# Side-chain changes in a minibinder against a Rotaria peptidase A2 domain-containing protein

The starting design is an 80-residue minibinder modelled against a peptidase A2 domain-containing protein from Rotaria, possibly a single domain of it.

Target sequence: MKKKKSSPLCSSSIEVPVNNIVIKVLVNTGAAISLIHETTLHNMKHKPIDTCSLKEVHIANGGFISLIGLVHLNVQLNHFNTGVNVYVTWDLVCSMLLSQVG

Starting binder: EPLPLALINLPPEEQKEIKKGKSDKERQEIGKKILERRLNVKAEFKASQDDGKNIIFLYKVTKKDKGKTRLMLVLVPIPN

The binder's first strand forms backbone hydrogen bonds with the target, from L3 to target G83 and from L7 to target S99 and V101. Side chains from its other strands cover a largely hydrophobic surface that includes target I14, V27, L77 and F80.

All structures and binding effects described here are computed predictions, not measurements. Each variant is compared with the baseline, the best design up to that point.

## L7I

L7I, in the first strand, leaves predicted affinity about the same. Isoleucine keeps leucine's packing against target V27 and Q100 and its backbone bonds to S99 and V101, so either shape seems to fit. The baseline keeps leucine.

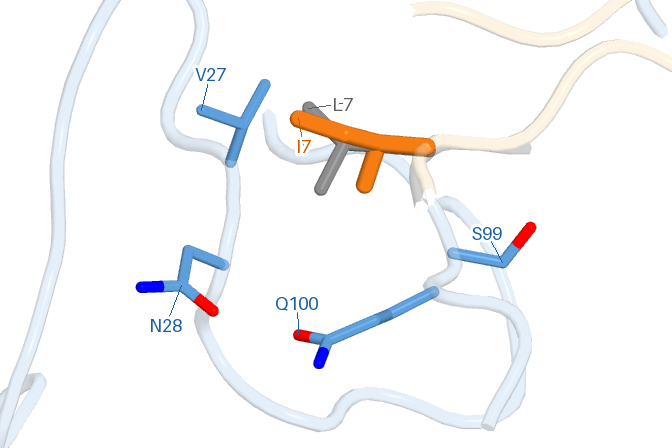
L7I beside target V27, N28, S99 and Q100, with the old side chain gray, the new one orange and target residues blue. The close-ups each come from a single predicted structure, whose polar contacts are dashed; some don't hold up in repeat predictions, and the text doesn't count them.

## P2V, I8Y and Q49I

Together, P2V, I8Y and Q49I come out behind in the prediction and are dropped. In the baseline, loop residue P2 rests on target H72 and G83, loop residue I8 grazes target V101, and second-strand Q49 meets target L77 and N78. The variant cannot be placed reliably, so the cause is unresolved.

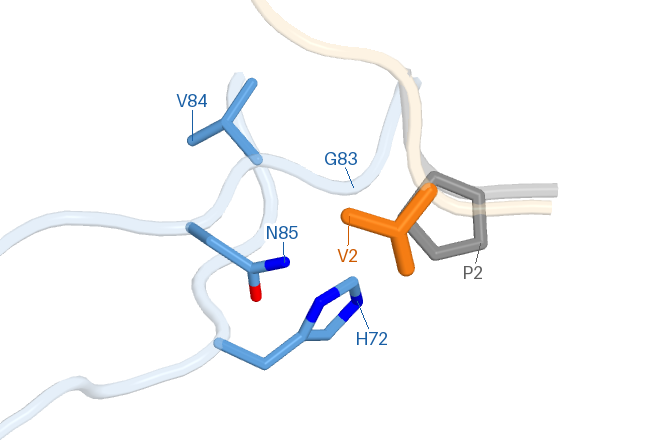
P2V laid onto the earlier pose, near target H72, G83, V84 and N85.

## A6H

Predicted affinity hardly moves with A6H in the first strand. Alanine only brushes target S99 and V101, whereas histidine hydrogen-bonds to the first and packs against the second. Added contacts need not bring a net gain, and alanine stays.

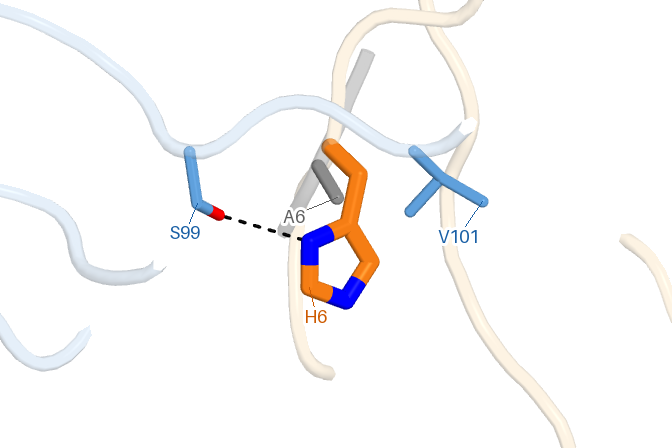
A6H beside target S99 and V101.

## Q49Y

Q49Y, in the second strand, is expected to enhance affinity greatly. Glutamine touches target L77 and hydrogen-bonds to the backbone of N78. Tyrosine gives up that bond but spans target V16, P17 and L77, suggesting that a broad ring suits this nonpolar patch. Binder D51 also gains packing and a hydrogen bond with target E15. This variant becomes the baseline.

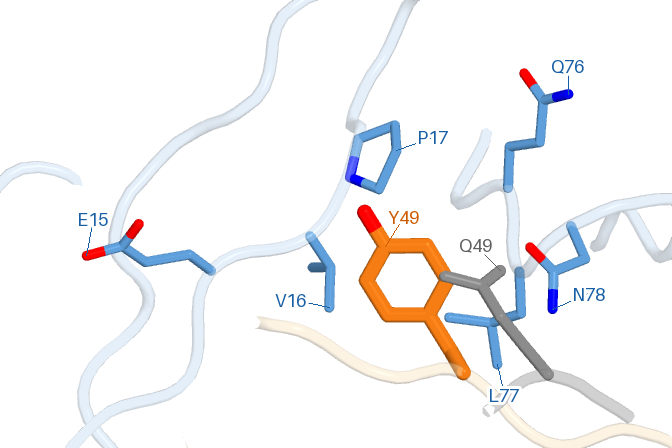
Q49Y among target E15, V16, P17, Q76, L77 and N78.

## Y49N

At the same position, Y49N falls far behind in the prediction and has no dependable pose. Asparagine is probably too short and polar to replace the ring against target V16, P17 and L77. Tyrosine stays.

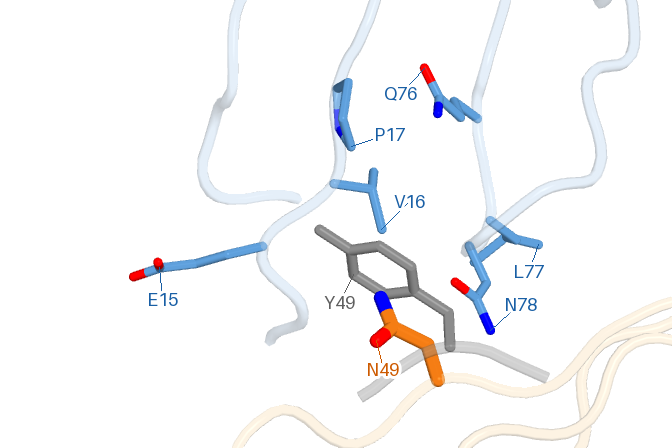
Y49N with target residues including V16, P17 and L77.

## L3Y

The first-strand change L3Y is expected to reduce affinity sharply. In this baseline, leucine only skims target G83. Tyrosine instead lies against target F80 and makes backbone bonds to N81 and T82. The binder shifts, and its P2 leaves target H72 and G83. The larger residue may draw the strand into a poorer alignment, and leucine is retained.

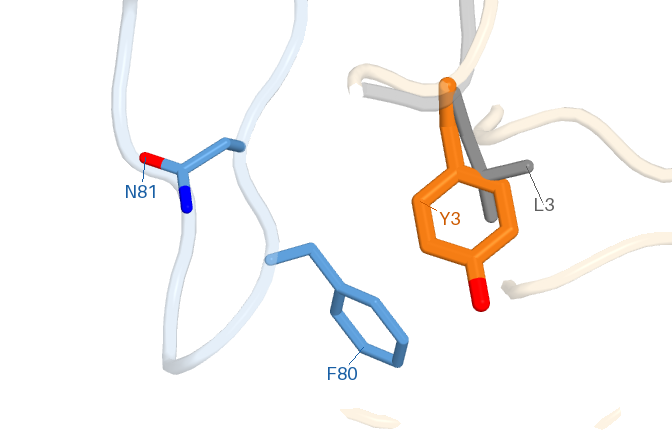
L3Y near target F80 and N81, with the old binder laid onto the new pose.

## F57Y

F57Y, in the third strand, comes out ahead in the prediction and is carried forward. Neither residue touches the target consistently, so the added hydroxyl presumably acts indirectly. The pose shifts, bringing binder I8 and L39 against target V101, while binder N9 loses its hydrogen bond to target N28. These exchanges do not clearly explain the gain.

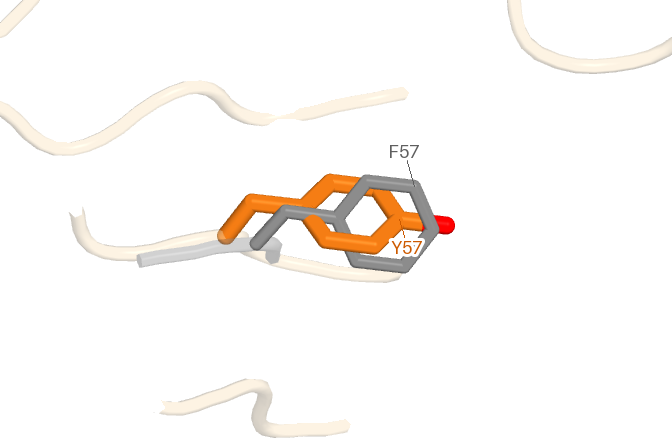
F57Y, with no target residue close enough to draw.

## L58S

A large reduction in affinity is expected from L58S in the third strand. Leucine packs against target L77 and F80, while the small, polar serine makes no lasting contact. The pose moves, and binder I8 and V74 lose target V101. Lost hydrophobic packing may unsettle this particular baseline, which remains unchanged.

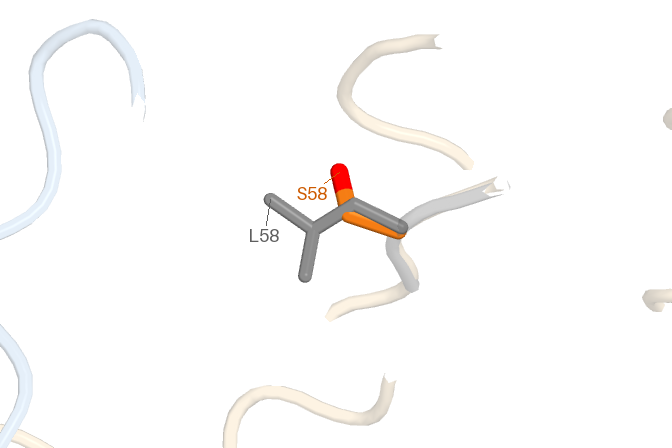
L58S, with the old binder laid onto the new pose and no target residue near enough to draw.

## L3A, L39A and A47G

Combining L3A, L39A and A47G puts the variant far behind in the prediction, and it is set aside. Baseline L3 pairs with the target backbone at G83 and N85, second-helix L39 touches target V101, and second-strand A47 meets target L77 and F80. No reliable pose emerges. Each change removes nonpolar bulk, but their effects cannot be separated.

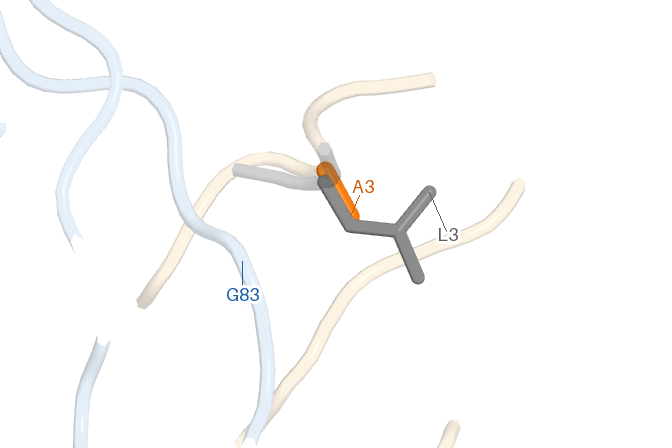
L3A laid onto the earlier pose, beside target G83.

## L5F, L39Q and Y49R

L5F, L39Q and Y49R together are expected to reduce affinity greatly and are not kept. First-strand L5 sits against target V84 and L98, where phenylalanine may be crowded. The other changes put a polar group by target V101 and a charge by target V16, P17 and L77. Any of these could matter, and the variant's placement is uncertain.

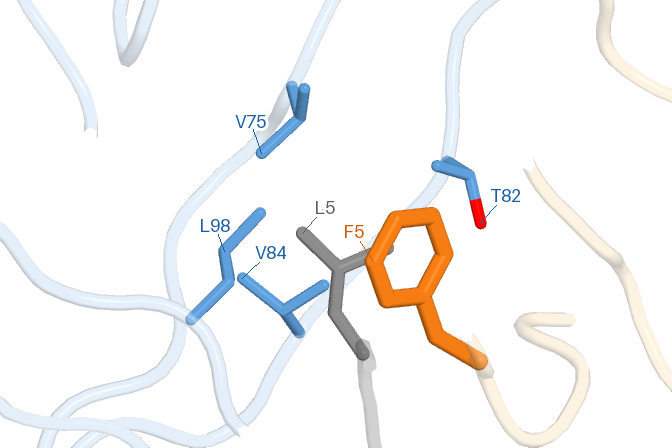
L5F among target V75, T82, V84 and L98.

## P2A, Y49F and L58F

The prediction places P2A with Y49F and L58F far behind, so the baseline holds. The changes remove a proline ring beside target H72, delete a hydroxyl from the ring on target P17, and add bulk at target L77 and F80. With combined changes and no trustworthy pose, this does not establish that the hydroxyl is needed.

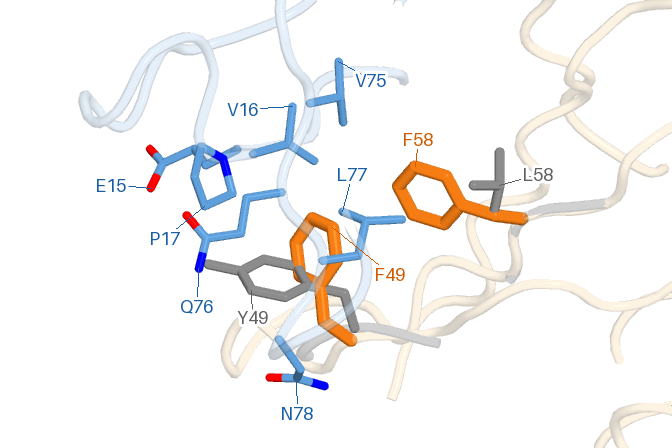
Y49F and L58F laid onto the earlier pose, near target V16, P17, V75 and L77.

## D51K

D51K, in a loop, is expected to reduce affinity substantially. Aspartate packs against target E15 and hydrogen-bonds to its backbone. Lysine holds no steady contact, and the binder shifts, losing the backbone bond from its L7 to target S99. A positive charge near glutamate looks attractive, but aspartate's ability to accept a hydrogen bond seems more useful here. Aspartate stays.

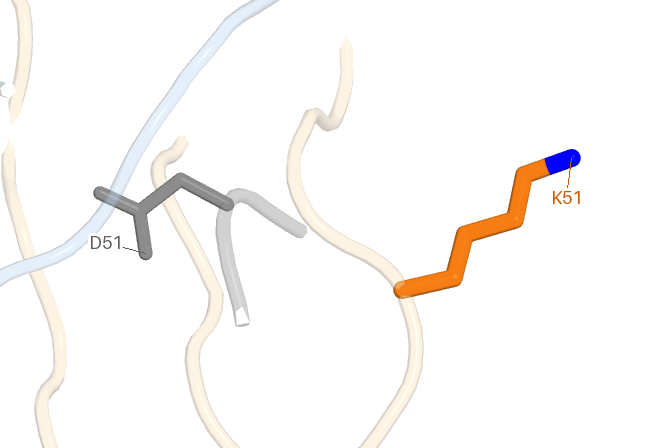
D51K, with the old binder laid onto the new pose and no target residue within drawing range.

## I56K

With I56K in the third strand, the design comes out far behind in the prediction. Isoleucine lies against target I14, whereas the lysine variant finds no convincing pose. Burying a charge against a hydrophobic side chain is a likely cost, and isoleucine is kept.

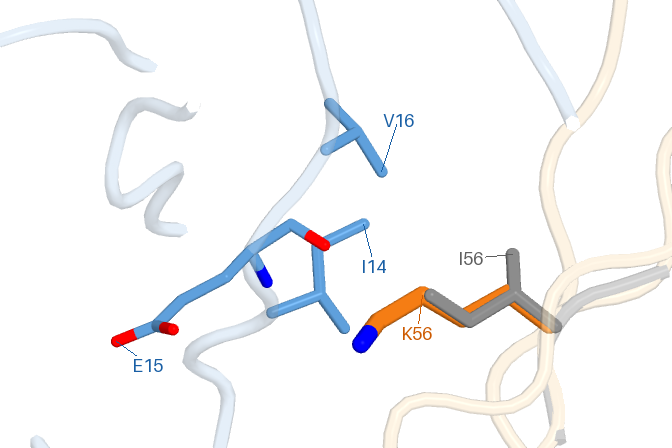
I56K laid onto the earlier pose, near target I14, E15 and V16.

## P4E, L7I and L58S

P4E, L7I and L58S together are expected to enhance affinity, and all enter the baseline. First-strand P4 grazes target N85, while glutamate has no stable contact. Binder I7 keeps target V27, L98 and the backbone bonds but lacks leucine's contact with target I14. Binder S58 only brushes target L77, and binder L73 now covers target F80.

On earlier baselines, L7I alone is neutral and L58S alone is strongly unfavorable. Repacking around target F80 may compensate for the serine here, but no single change can take the credit.

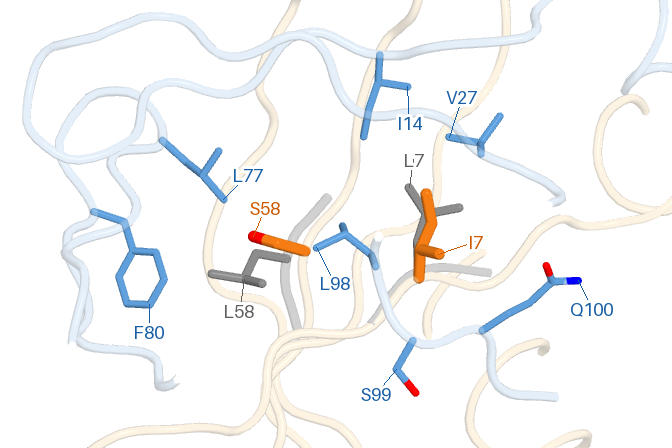
L7I and L58S with target I14, V27, L77, F80, L98, S99 and Q100.

## I7L, S48Y and D51H

The variant carrying I7L, S48Y and D51H lands far behind in the prediction and is discarded. Leucine preserves the contacts at binder position 7, and second-strand Y48 keeps serine's backbone bond to target N78. Histidine still touches target E15 but loses the hydrogen bond to its backbone. That loss echoes D51K, although it is not isolated here.

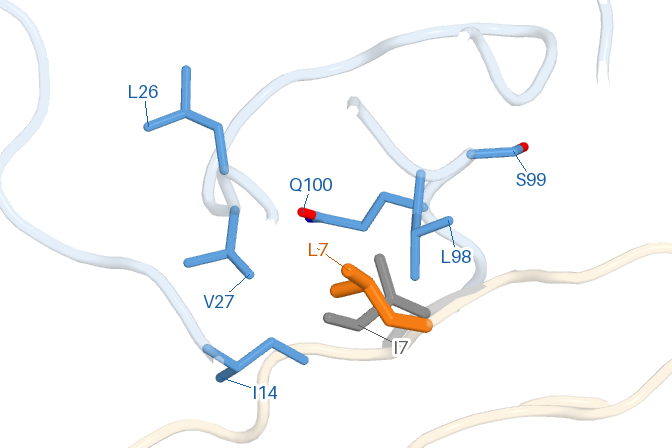
I7L among target I14, L26, V27, L98, S99 and Q100.

## Y49I

A steep reduction in affinity is expected for Y49I. Tyrosine covers target P17 and L77, whereas isoleucine contacts L77 and N78 and leaves P17. Hydrophobicity alone appears insufficient at this second-strand position without the ring's reach. The baseline keeps tyrosine.

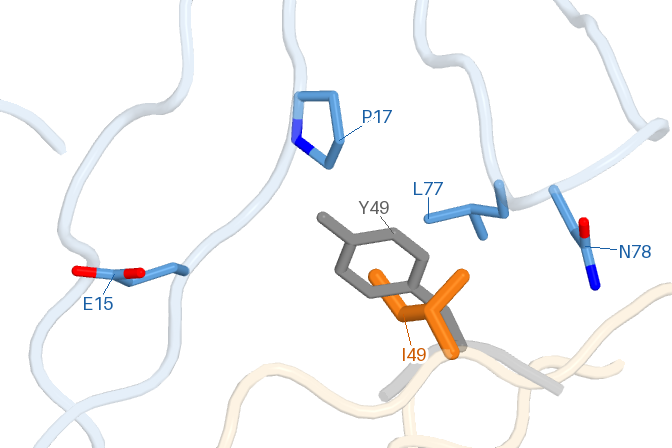
Y49I beside target E15, P17, L77 and N78.

## A6P

A6P comes out far behind in the prediction and is not adopted. Alanine now packs against target S99 and V101, and the proline variant cannot be positioned with confidence. Proline lacks an amide hydrogen and restricts the backbone, so it probably distorts the first strand at a site that earlier tolerates the larger histidine.

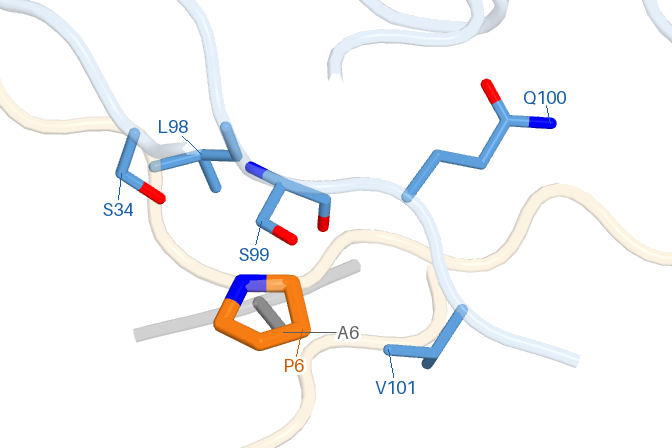
A6P laid onto the earlier pose, near target S34, L98, S99, Q100 and V101.

## P2L, L5Q and L73F

Taken together, P2L, L5Q and L73F are expected to reduce affinity markedly and are dropped. In the baseline, P2 rests on target H72, V84 and N85, L5 on target V84 and L98, and fourth-strand L73 on target F80. The variant has no credible pose. Polar glutamine in a hydrophobic site is one possible cause, but the other changes may contribute.

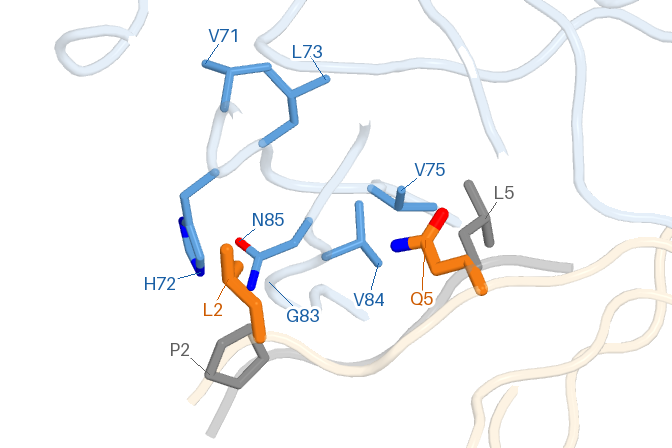
L5Q and P2L laid onto the earlier pose, near target H72, V75, G83, V84 and N85.

## The final design and what the target favors

The best design carries P4E, L7I, Q49Y, F57Y and L58S. It comes out far ahead of the start in the prediction, with a confidently modelled interface.

Final binder: EPLELAIINLPPEEQKEIKKGKSDKERQEIGKKILERRLNVKAEFKASYDDGKNIIYSYKVTKKDKGKTRLMLVLVPIPN

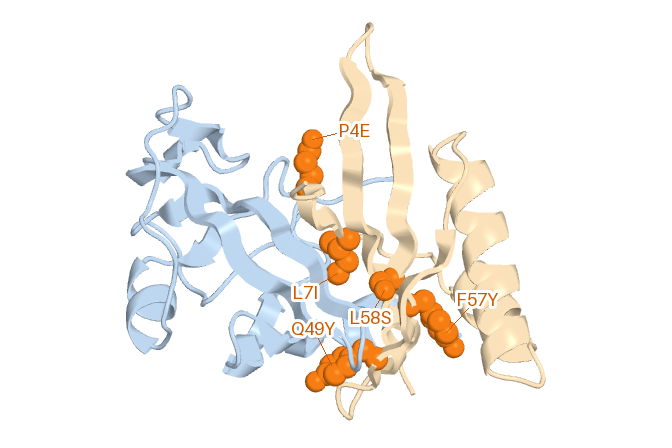
The final complex, with the target pale blue, the binder pale orange and side chains that differ from the start as orange spheres.

The predictions favor a first strand that pairs with the target backbone, through binder position 3 at target G83 and N85 and position 7 at target S99 and V101. Leucine is preferred to tyrosine at 3, and leucine or isoleucine fits at 7. Position 6 accepts alanine or histidine but disfavors proline. Binder P2 and L5 supply nonpolar packing, although neither is changed alone.

The clearest side-chain preferences are for tyrosine at binder position 49, across target P17 and L77, aspartate at 51, bonded to the backbone of target E15, and hydrophobic isoleucine at 56, against target I14. The predictions argue against glutamine, asparagine or isoleucine at 49 and lysine at 51 or 56.

Tyrosine is also favored at binder position 57, despite having no steady target contact. Serine at 58 comes out ahead only alongside P4E and L7I, where binder L73 covers target F80. The predictions thus appear to favor keeping target L77 and F80 under nonpolar side chains, with some freedom in which binder positions supply them.